# Antibody Fv mutants against an RRM domain-containing protein

The target was an RRM domain-containing protein from Burkholderiaceae.

Target sequence: MKVLIRGLHRDVTEQMLRDKLATYAPVTSVELMREGDPNHPWAWVNLDIDAFTAWRLLRQLDRQYFAGSMMRWYIPAHQG

Starting Fv, numbered sequentially along each chain: VH: QVQLQESGPGLVKPSETLSLTCTVSGFLSEHDLYHWVRQAPGKGLEWLGVIDVSGLTYYNTPFTSRLTISVDTSKNQFSLKLSSVTAADTAVYYCARNRFGAIDHWGQGTLVTVSS VL: EIVLTQSPDFQSVTPKEKVTITCRASQSVDNHLHWYQQKPDQSPKLLIKHVSQLVSGIPSRFSGSGSGTDFTLTINSLEAEDAATYYCQQDLSLVYTFGQGTKLEIK

In silico complex, binder last:
Amino acid sequence: MKVLIRGLHRDVTEQMLRDKLATYAPVTSVELMREGDPNHPWAWVNLDIDAFTAWRLLRQLDRQYFAGSMMRWYIPAHQG
Amino acid sequence: QVQLQESGPGLVKPSETLSLTCTVSGFLSEHDLYHWVRQAPGKGLEWLGVIDVSGLTYYNTPFTSRLTISVDTSKNQFSLKLSSVTAADTAVYYCARNRFGAIDHWGQGTLVTVSS
Amino acid sequence: EIVLTQSPDFQSVTPKEKVTITCRASQSVDNHLHWYQQKPDQSPKLLIKHVSQLVSGIPSRFSGSGSGTDFTLTINSLEAEDAATYYCQQDLSLVYTFGQGTKLEIK
């Protein structure tokens, strides 16, 4: 499942995000993007999970603080 | 190794509610999803719905008005209620578990017959 | 709803032959496709997850391939114990769906 995480702290690295997410699900890839607002980068994340688990993680992790900034989780309608 | 076992009445009258319970060995895990799947005699598998330990559910579209799945973490159980049954609801009912996608553990199944 | 269509519905096969079962999705499921085996009067058993990942304890004669909408289960040297019905299943959507099944019988 591909998910979008926005609102990351400027100091967050791909490895920090991968380490955080690995406690919840198998992480296939993390692509950190710093375009737009460089103080709040966003990331594309692929997780080796089903749609329901992705929805549950969104409910659990959306609007949680990570490294001092609030994460915003989105599951795109078009997967693939 | 997790084991799942279905229990409940094998015979239900038309228009009544089918009620089944699945008992899970050990404890219900926060990392797992718990499913109900049925199979009418001689037919394929039909997914009914899913629940997690927090009680979040999602149901197959034809069943949204008749199906309730619930969980009791203190008893290591999750349950199925299907209201207003007809002969078309006669099937073997399986409870099952998945961890990160695929359904990797299945109960033995229980036949429920809807008959007068 | 994502519809999975298997082919063939039924196949009578000789031991030691190579068997190929196909599953076509009505829209892309990426790699979110799994295969199950159901022997007569038994519960389904997971064979392959995420297209090609063979589950521990499943014989190496089973393999899976494909991506997107077209997927294949292969049995490279059929054994008598492989007589069963095979199902593909997707979990990319919140409504989980199974293919209609492919029944293999031994000649």

All structures and effects on binding were computed rather than measured, and reflect how a structure prediction model judged the interface.

## Light-chain S28F

Light-chain S28F was predicted to be tolerated. In CDR-L1, S28 had made no consistent contact, whereas the larger phenylalanine reached target Q79 and G80. The added packing brought no clear benefit, so the starting Fv remained the template, the best design so far and the basis for the next mutant.

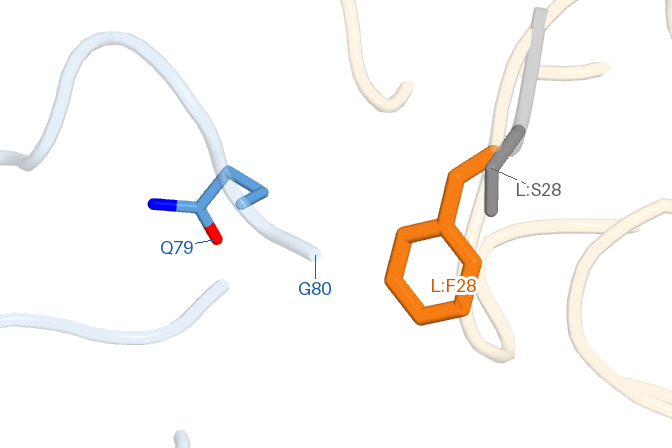
Light-chain S28F beside target Q79 and G80, with the old side chain in gray, the new one in orange and target residues in blue. Only one of the repeated predictions is pictured each time, with dashes for its possible hydrogen bonds; the discussion ignores those that don't recur across predictions.

## Heavy-chain F100L

Predicted binding was reduced by heavy-chain F100L. This CDR-H3 phenylalanine had rested against target Y24, A25, P26 and I49, a largely nonpolar patch. The mutant could not be placed reliably, but leucine may have been too small to cover the patch as the aromatic ring did. The template kept F100.

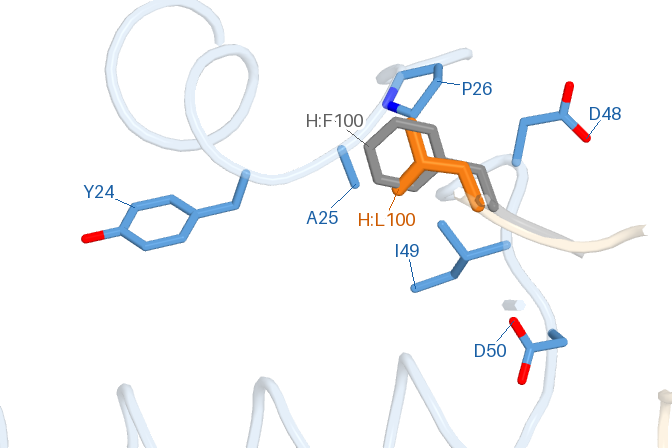
Heavy-chain F100L with target Y24, A25, P26 and I49.

## Heavy-chain V50T + light-chain N31Y

By the model, heavy-chain V50T + light-chain N31Y was far less likely to bind. V50 in CDR-H2 had packed against target F52, while N31 in CDR-L1 had only grazed target D48. No dependable structure emerged. A hydroxyl beside the phenyl ring or a bulky tyrosine near the aspartate could each have been costly, and neither substitution was kept.

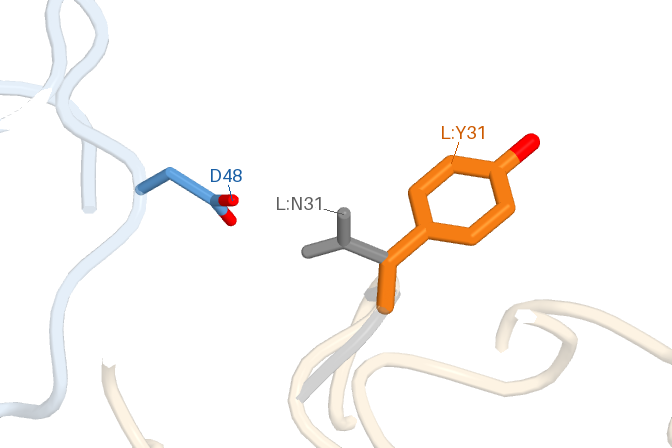
Light-chain N31Y near target D48, overlaid on the template's pose.

## Heavy-chain D52V + T57W

Heavy-chain D52V + T57W, both in CDR-H2, was predicted to be damaging and was dropped. D52 had lain against target F52 and R56, and T57 had just brushed target F52 and W55. The new contacts were uncertain. Valine removed a negative charge next to an arginine and tryptophan added bulk at the rim, either of which might explain the loss.

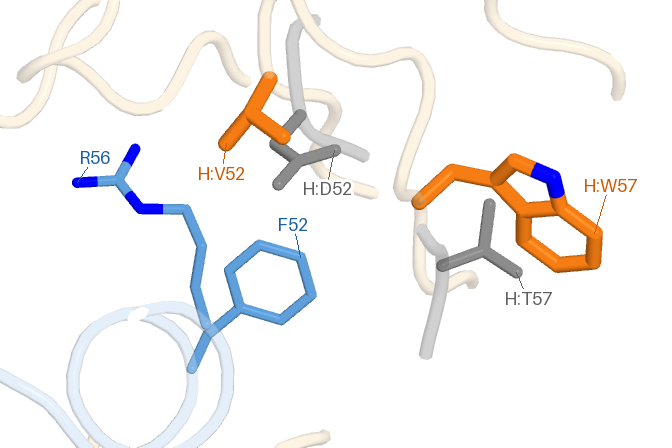
Heavy-chain D52V + T57W with target F52 and R56.

## Light-chain H32R + L92D

With light-chain H32R + L92D, predicted binding was essentially unchanged. H32 in CDR-L1 had hydrogen-bonded to the backbone of target M1 and I49. Arginine kept the I49 bond, gave up M1 and formed a salt bridge with target D48. In CDR-L3, the leucine's packing against target M1 and Q79 gave way to glancing contacts from the aspartate.

Elsewhere, packing against target W55 and R56 was gained, while heavy-chain G101 lost its backbone hydrogen bond to target D50. Gains and losses apparently cancelled, and the template stayed as it was.

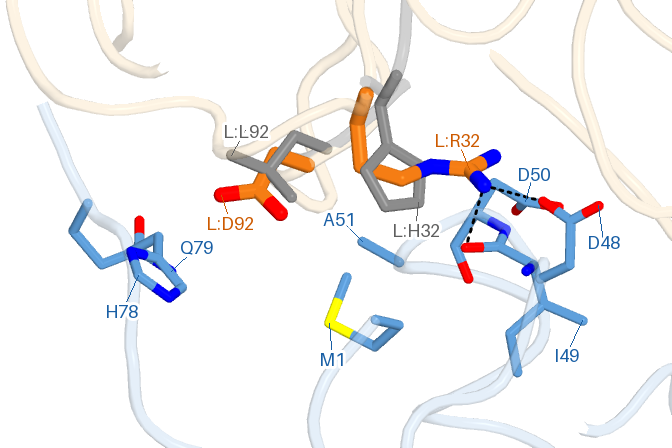
Light-chain H32R + L92D with target M1, D48, I49, A51 and Q79.

## Light-chain H32N + Q53R

Light-chain H32N + Q53R was predicted to be strongly advantageous. Q53 in CDR-L2 had scarcely reached target D48, but the longer, positively charged arginine formed a salt bridge with it. At position 32, asparagine preserved the hydrogen bonds to the backbone of target M1 and I49, without the histidine's packing against M1. Light-chain Y96 also gained a hydrogen bond to the backbone of target F52, and light-chain L92 shifted from target Q79 to A77.

Pairing with D48 while retaining the backbone bonds was a plausible source of the gain, although the two substitutions' effects could not be separated. This mutant became the template.

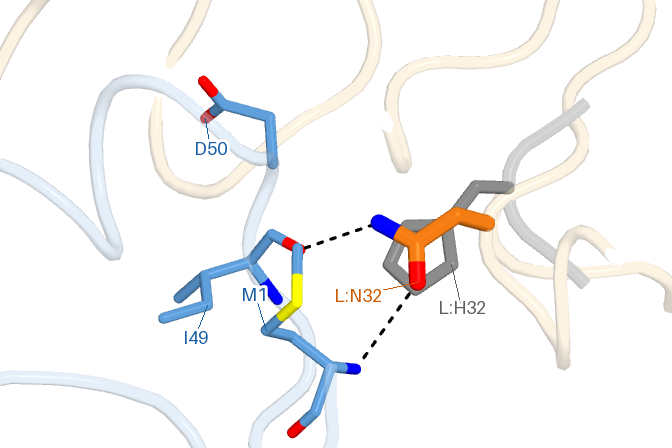
Light-chain H32N with target M1, I49 and D50.

## Light-chain H50Y + D91R

For light-chain H50Y + D91R, predicted binding was greatly reduced. H50 in CDR-L2 had contacted target D48. D91 in CDR-L3 had sat against target D50 and shared a backbone-to-backbone hydrogen bond with target A51. Although arginine would seem to complement this acidic stretch, the model found no convincing placement for the mutant. The larger side chains may have lacked room, and both were discarded.

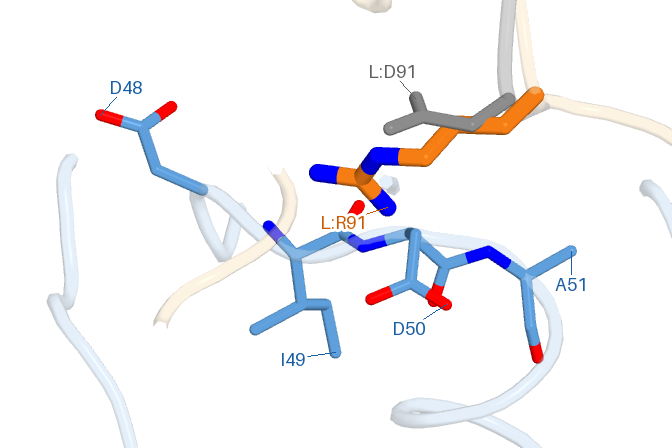
Light-chain D91R near target D48, I49, D50 and A51, overlaid on the template's pose.

## Heavy-chain N98R + F100R + light-chain S93T

The model rated heavy-chain N98R + F100R + light-chain S93T far less likely to bind. In CDR-H3, R98 replaced a hydrogen bond to target D50 with a salt bridge, but R100 only skimmed target P26, where phenylalanine had covered A25, P26 and I49. Position 93 in CDR-L3 remained in marginal contact with target A51.

The hydrogen bonds from heavy-chain G101 to target D50 and from light-chain N32 to target M1 also disappeared. The new charge pair seemingly could not offset these losses, and the template was retained.

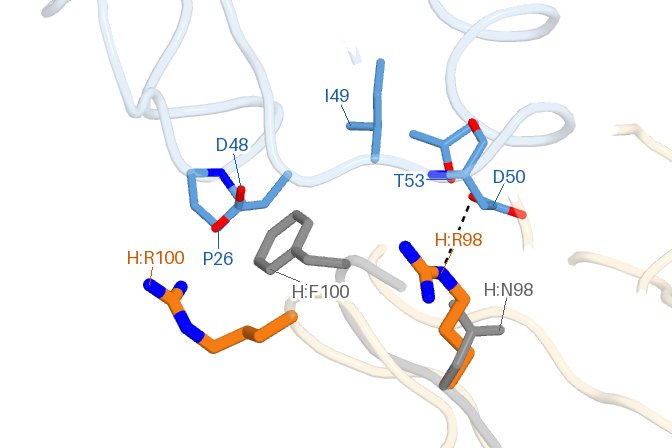
Heavy-chain N98R + F100R near target P26, I49 and D50, with the template overlaid on the mutant's pose.

## Heavy-chain Y58E

Heavy-chain Y58E was predicted to be damaging and left the template unchanged. Tyrosine and glutamate at this CDR-H2 position both packed against target F52, and light-chain L92 moved from target A77 back to Q79. The contacts did not clearly explain the result.

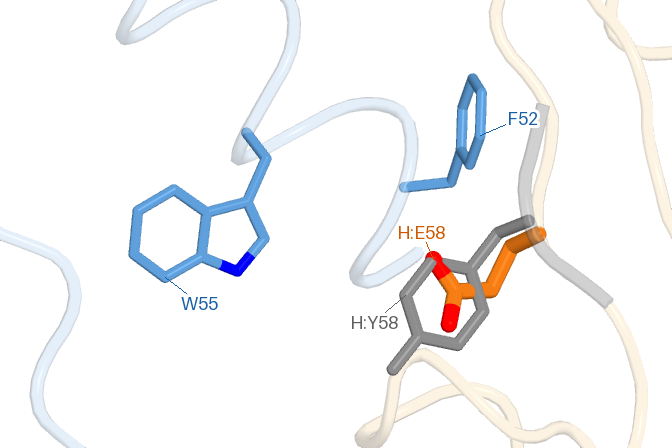
Heavy-chain Y58E with target F52 and W55.

## Light-chain N32P + L94F

Light-chain N32P + L94F sharply reduced predicted binding. N32 had hydrogen-bonded to the backbone of target M1 and I49, and L94 in CDR-L3 had fitted against target A51, F52 and W55. The mutant's position on the target was unresolved. Proline cannot donate hydrogen bonds, and phenylalanine may have crowded the target helix, so either could have been responsible. Neither was carried forward.

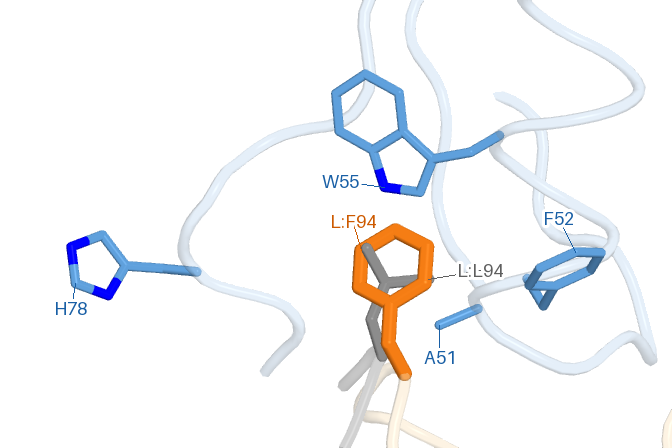
Light-chain L94F with target A51, F52, W55 and H78.

## Light-chain S28F with N32 and R53 present

On this template, light-chain S28F was predicted to be damaging. Phenylalanine again reached target Q79 and G80, which serine had not engaged. This time, light-chain N32 and Y96 lost their hydrogen bonds to the backbone of target M1 and F52, respectively. Packing at the edge may have come at the expense of more central contacts, and the mutant was set aside.

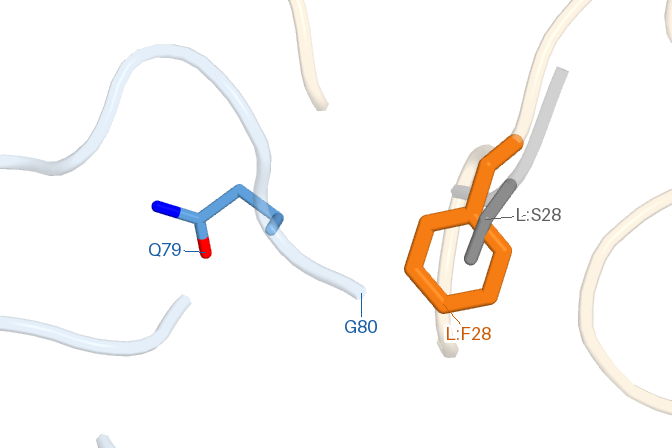
Light-chain S28F with target Q79 and G80.

## Heavy-chain V50L + D52Q + light-chain R53Y

Heavy-chain V50L + D52Q + light-chain R53Y was much less likely to bind, by the model, and was not kept. Heavy-chain V50 and D52 had both lain against target F52, and salt bridges had joined heavy-chain D52 to target R56 and light-chain R53 to target D48. The new arrangement was uncertain, but neutral glutamine and tyrosine could preserve neither charge pair, and leucine may have crowded target F52.

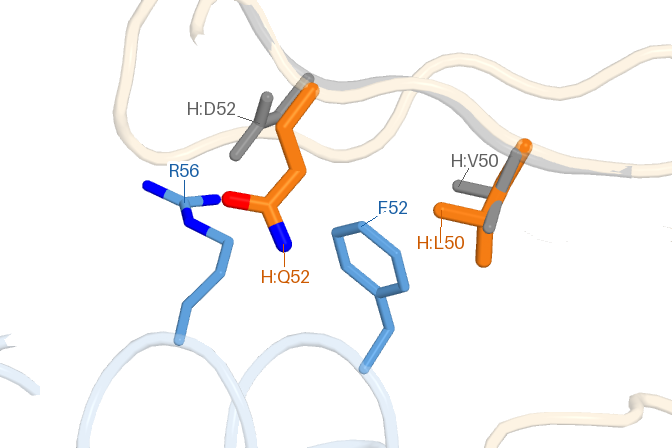
Heavy-chain V50L + D52Q near target F52 and R56, overlaid on the template's pose.

## Heavy-chain Y58E + light-chain S28F + V95P

With heavy-chain Y58E + light-chain S28F + V95P, predicted binding was improved, and all three entered the template. E58 still lay against target F52, and F28 reached target Q79 and G80. Position 95 in CDR-L3 made no lasting contact as either valine or proline, but its neighbor Y96 gained a hydrogen bond to the backbone of target A51. Losses included the hydrogen bonds from heavy-chain G101 to target D50 and from light-chain N32 to target M1.

Y58E and S28F had each been unfavorable alone on the same template, which pointed to V95P or to an effect of the combination. Proline is common at this position in kappa light chains and may have steadied the loop.

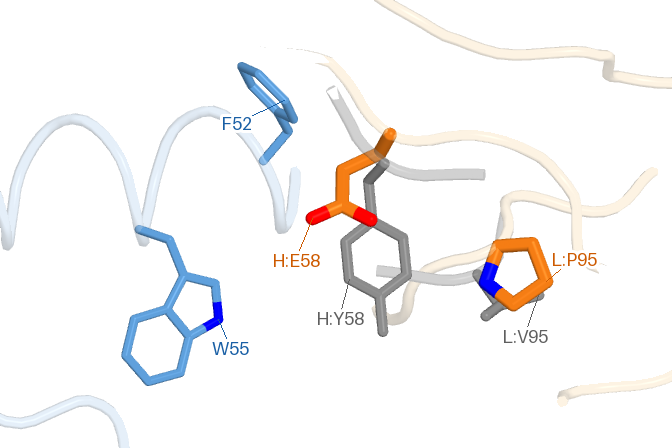
Heavy-chain Y58E + light-chain V95P with target F52 and W55.

## Light-chain N32D + R53K + Y96A

Light-chain N32D + R53K + Y96A was predicted to be severely damaging and was dropped. N32 had bonded to the backbone of target I49, R53 had paired with target D48, and Y96 had hydrogen-bonded to target D50 and the backbone of A51 and F52. The mutant gave no reliable complex. Lysine kept the positive charge, but alanine removed the tyrosine's ring and hydroxyl, and aspartate brought a negative charge toward an acidic stretch. Any of the three could have contributed.

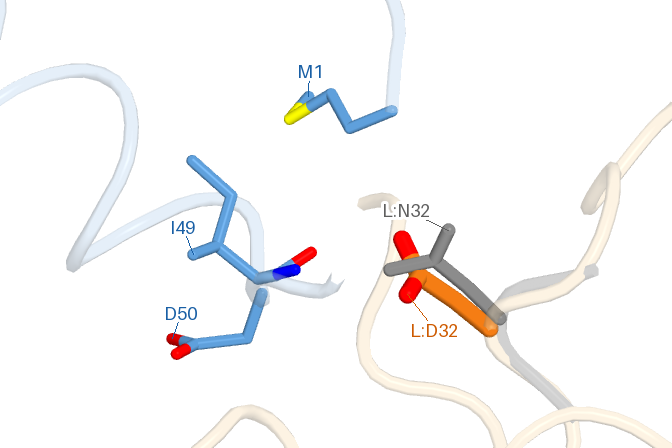
Light-chain N32D near target M1, I49 and D50, overlaid on the template's pose.

## Heavy-chain S54W + L56I

Heavy-chain S54W + L56I, in CDR-H2, reduced predicted binding. Tryptophan reached target R56 where serine had made no regular contact, and isoleucine touched target F52 as leucine had. Meanwhile, the salt bridge from heavy-chain D52 switched from target R56 to R59. The bulky ring may have disturbed a better charge pair, and the template was retained.

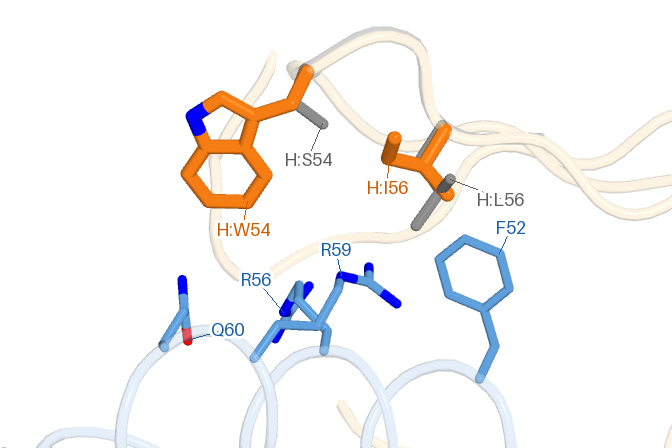
Heavy-chain S54W + L56I with target F52, R56 and R59.

## Heavy-chain N98S

Heavy-chain N98S was predicted to be advantageous and became the template. Asparagine had hydrogen-bonded to target D50, whereas serine made no persistent contact. Light-chain D30 gained a hydrogen bond to the backbone of target M1, and heavy-chain L56 lost contact with target F52. A smaller side chain may have eased the fit around D50, though the contacts offered no clear explanation.

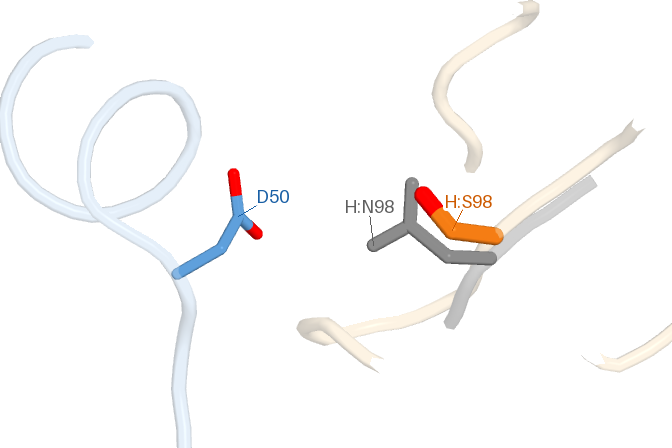
Heavy-chain N98S with target D50.

## Light-chain N32D

On its own, light-chain N32D greatly reduced predicted binding. The hydrogen bonds to the backbone of target M1 and I49 gave way to faint contacts, and light-chain Y96 lost its bond to target A51. Aspartate resembles asparagine in shape but lacks its donor amide, and its charge may have been repelled by target D48 and D50. The template kept N32.

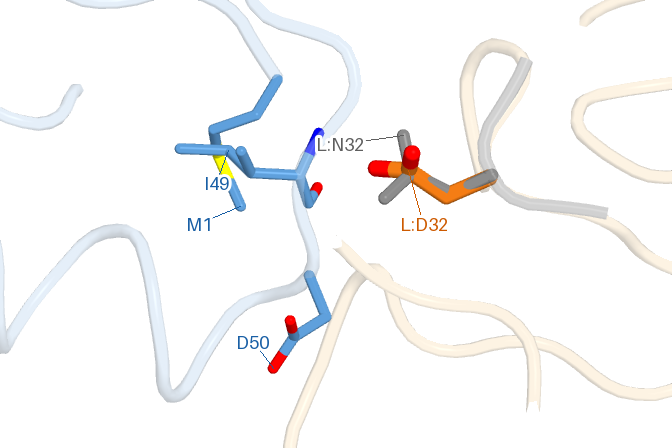
Light-chain N32D with target M1, I49 and D50.

## Heavy-chain G101H

Heavy-chain G101H was less likely to bind, by the model, and was not adopted. The glycine backbone had hydrogen-bonded to target D50, while histidine instead leaned on target D48 and I49. Heavy-chain F100 gained a backbone bond with target D50 but lost target Y24, and light-chain D30 and N31 lost hydrogen bonds to target M1 and D48, respectively. Adding a side chain here probably displaced its neighbors.

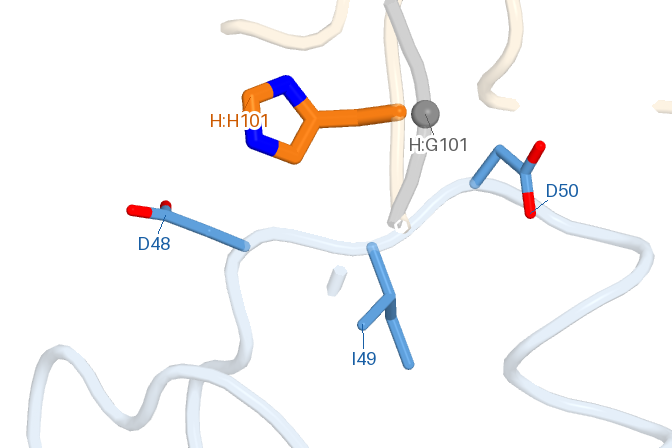
Heavy-chain G101H with target D48, I49 and D50.

## Heavy-chain Y58E + N98S + light-chain S28F + H32N + Q53R + V95P

The last template, carrying these six substitutions, was the best design overall. Its interface was modelled with confidence, and predicted binding was much improved over the starting Fv.

Final Fv: VH: QVQLQESGPGLVKPSETLSLTCTVSGFLSEHDLYHWVRQAPGKGLEWLGVIDVSGLTEYNTPFTSRLTISVDTSKNQFSLKLSSVTAADTAVYYCARSRFGAIDHWGQGTLVTVSS VL: EIVLTQSPDFQSVTPKEKVTITCRASQFVDNNLHWYQQKPDQSPKLLIKHVSRLVSGIPSRFSGSGSGTDFTLTINSLEAEDAATYYCQQDLSLPYTFGQGTKLEIK

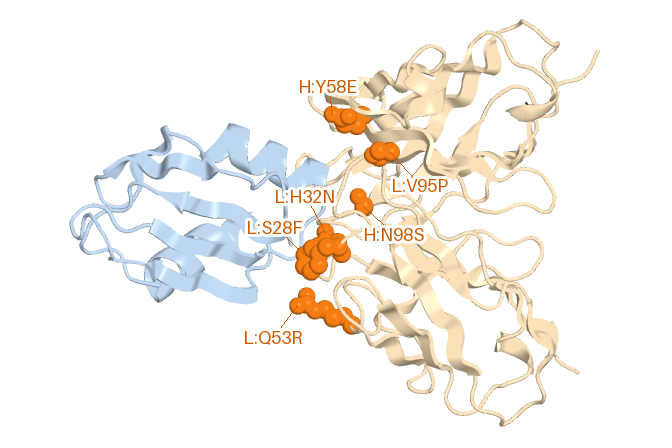
The final complex, with the target in pale blue, the Fv in pale orange and the substituted side chains as orange spheres.

The predictions favored a binder that met target D48 to A51 with well-placed polar groups: an arginine at light-chain 53 for D48, a neutral hydrogen-bond donor at light-chain 32 for the M1 and I49 backbone, and a tyrosine at light-chain 96 for D50 and the adjoining backbone, possibly supported by proline at 95. They also favored an aromatic ring at heavy-chain 100 for the patch around target P26 and I49, and small residues at heavy-chain 98 and 101. Target F52 was enclosed by heavy-chain L33, V50, D52 and E58, with the aspartate also pairing with target R56.

The clearest things to avoid were aspartate at light-chain 32, loss of the ring at heavy-chain 100 and bulk at heavy-chain 101. Combinations that removed the salt bridges or placed arginine beside target D50 also fared poorly in the model, and extra packing at the rim was not enough by itself.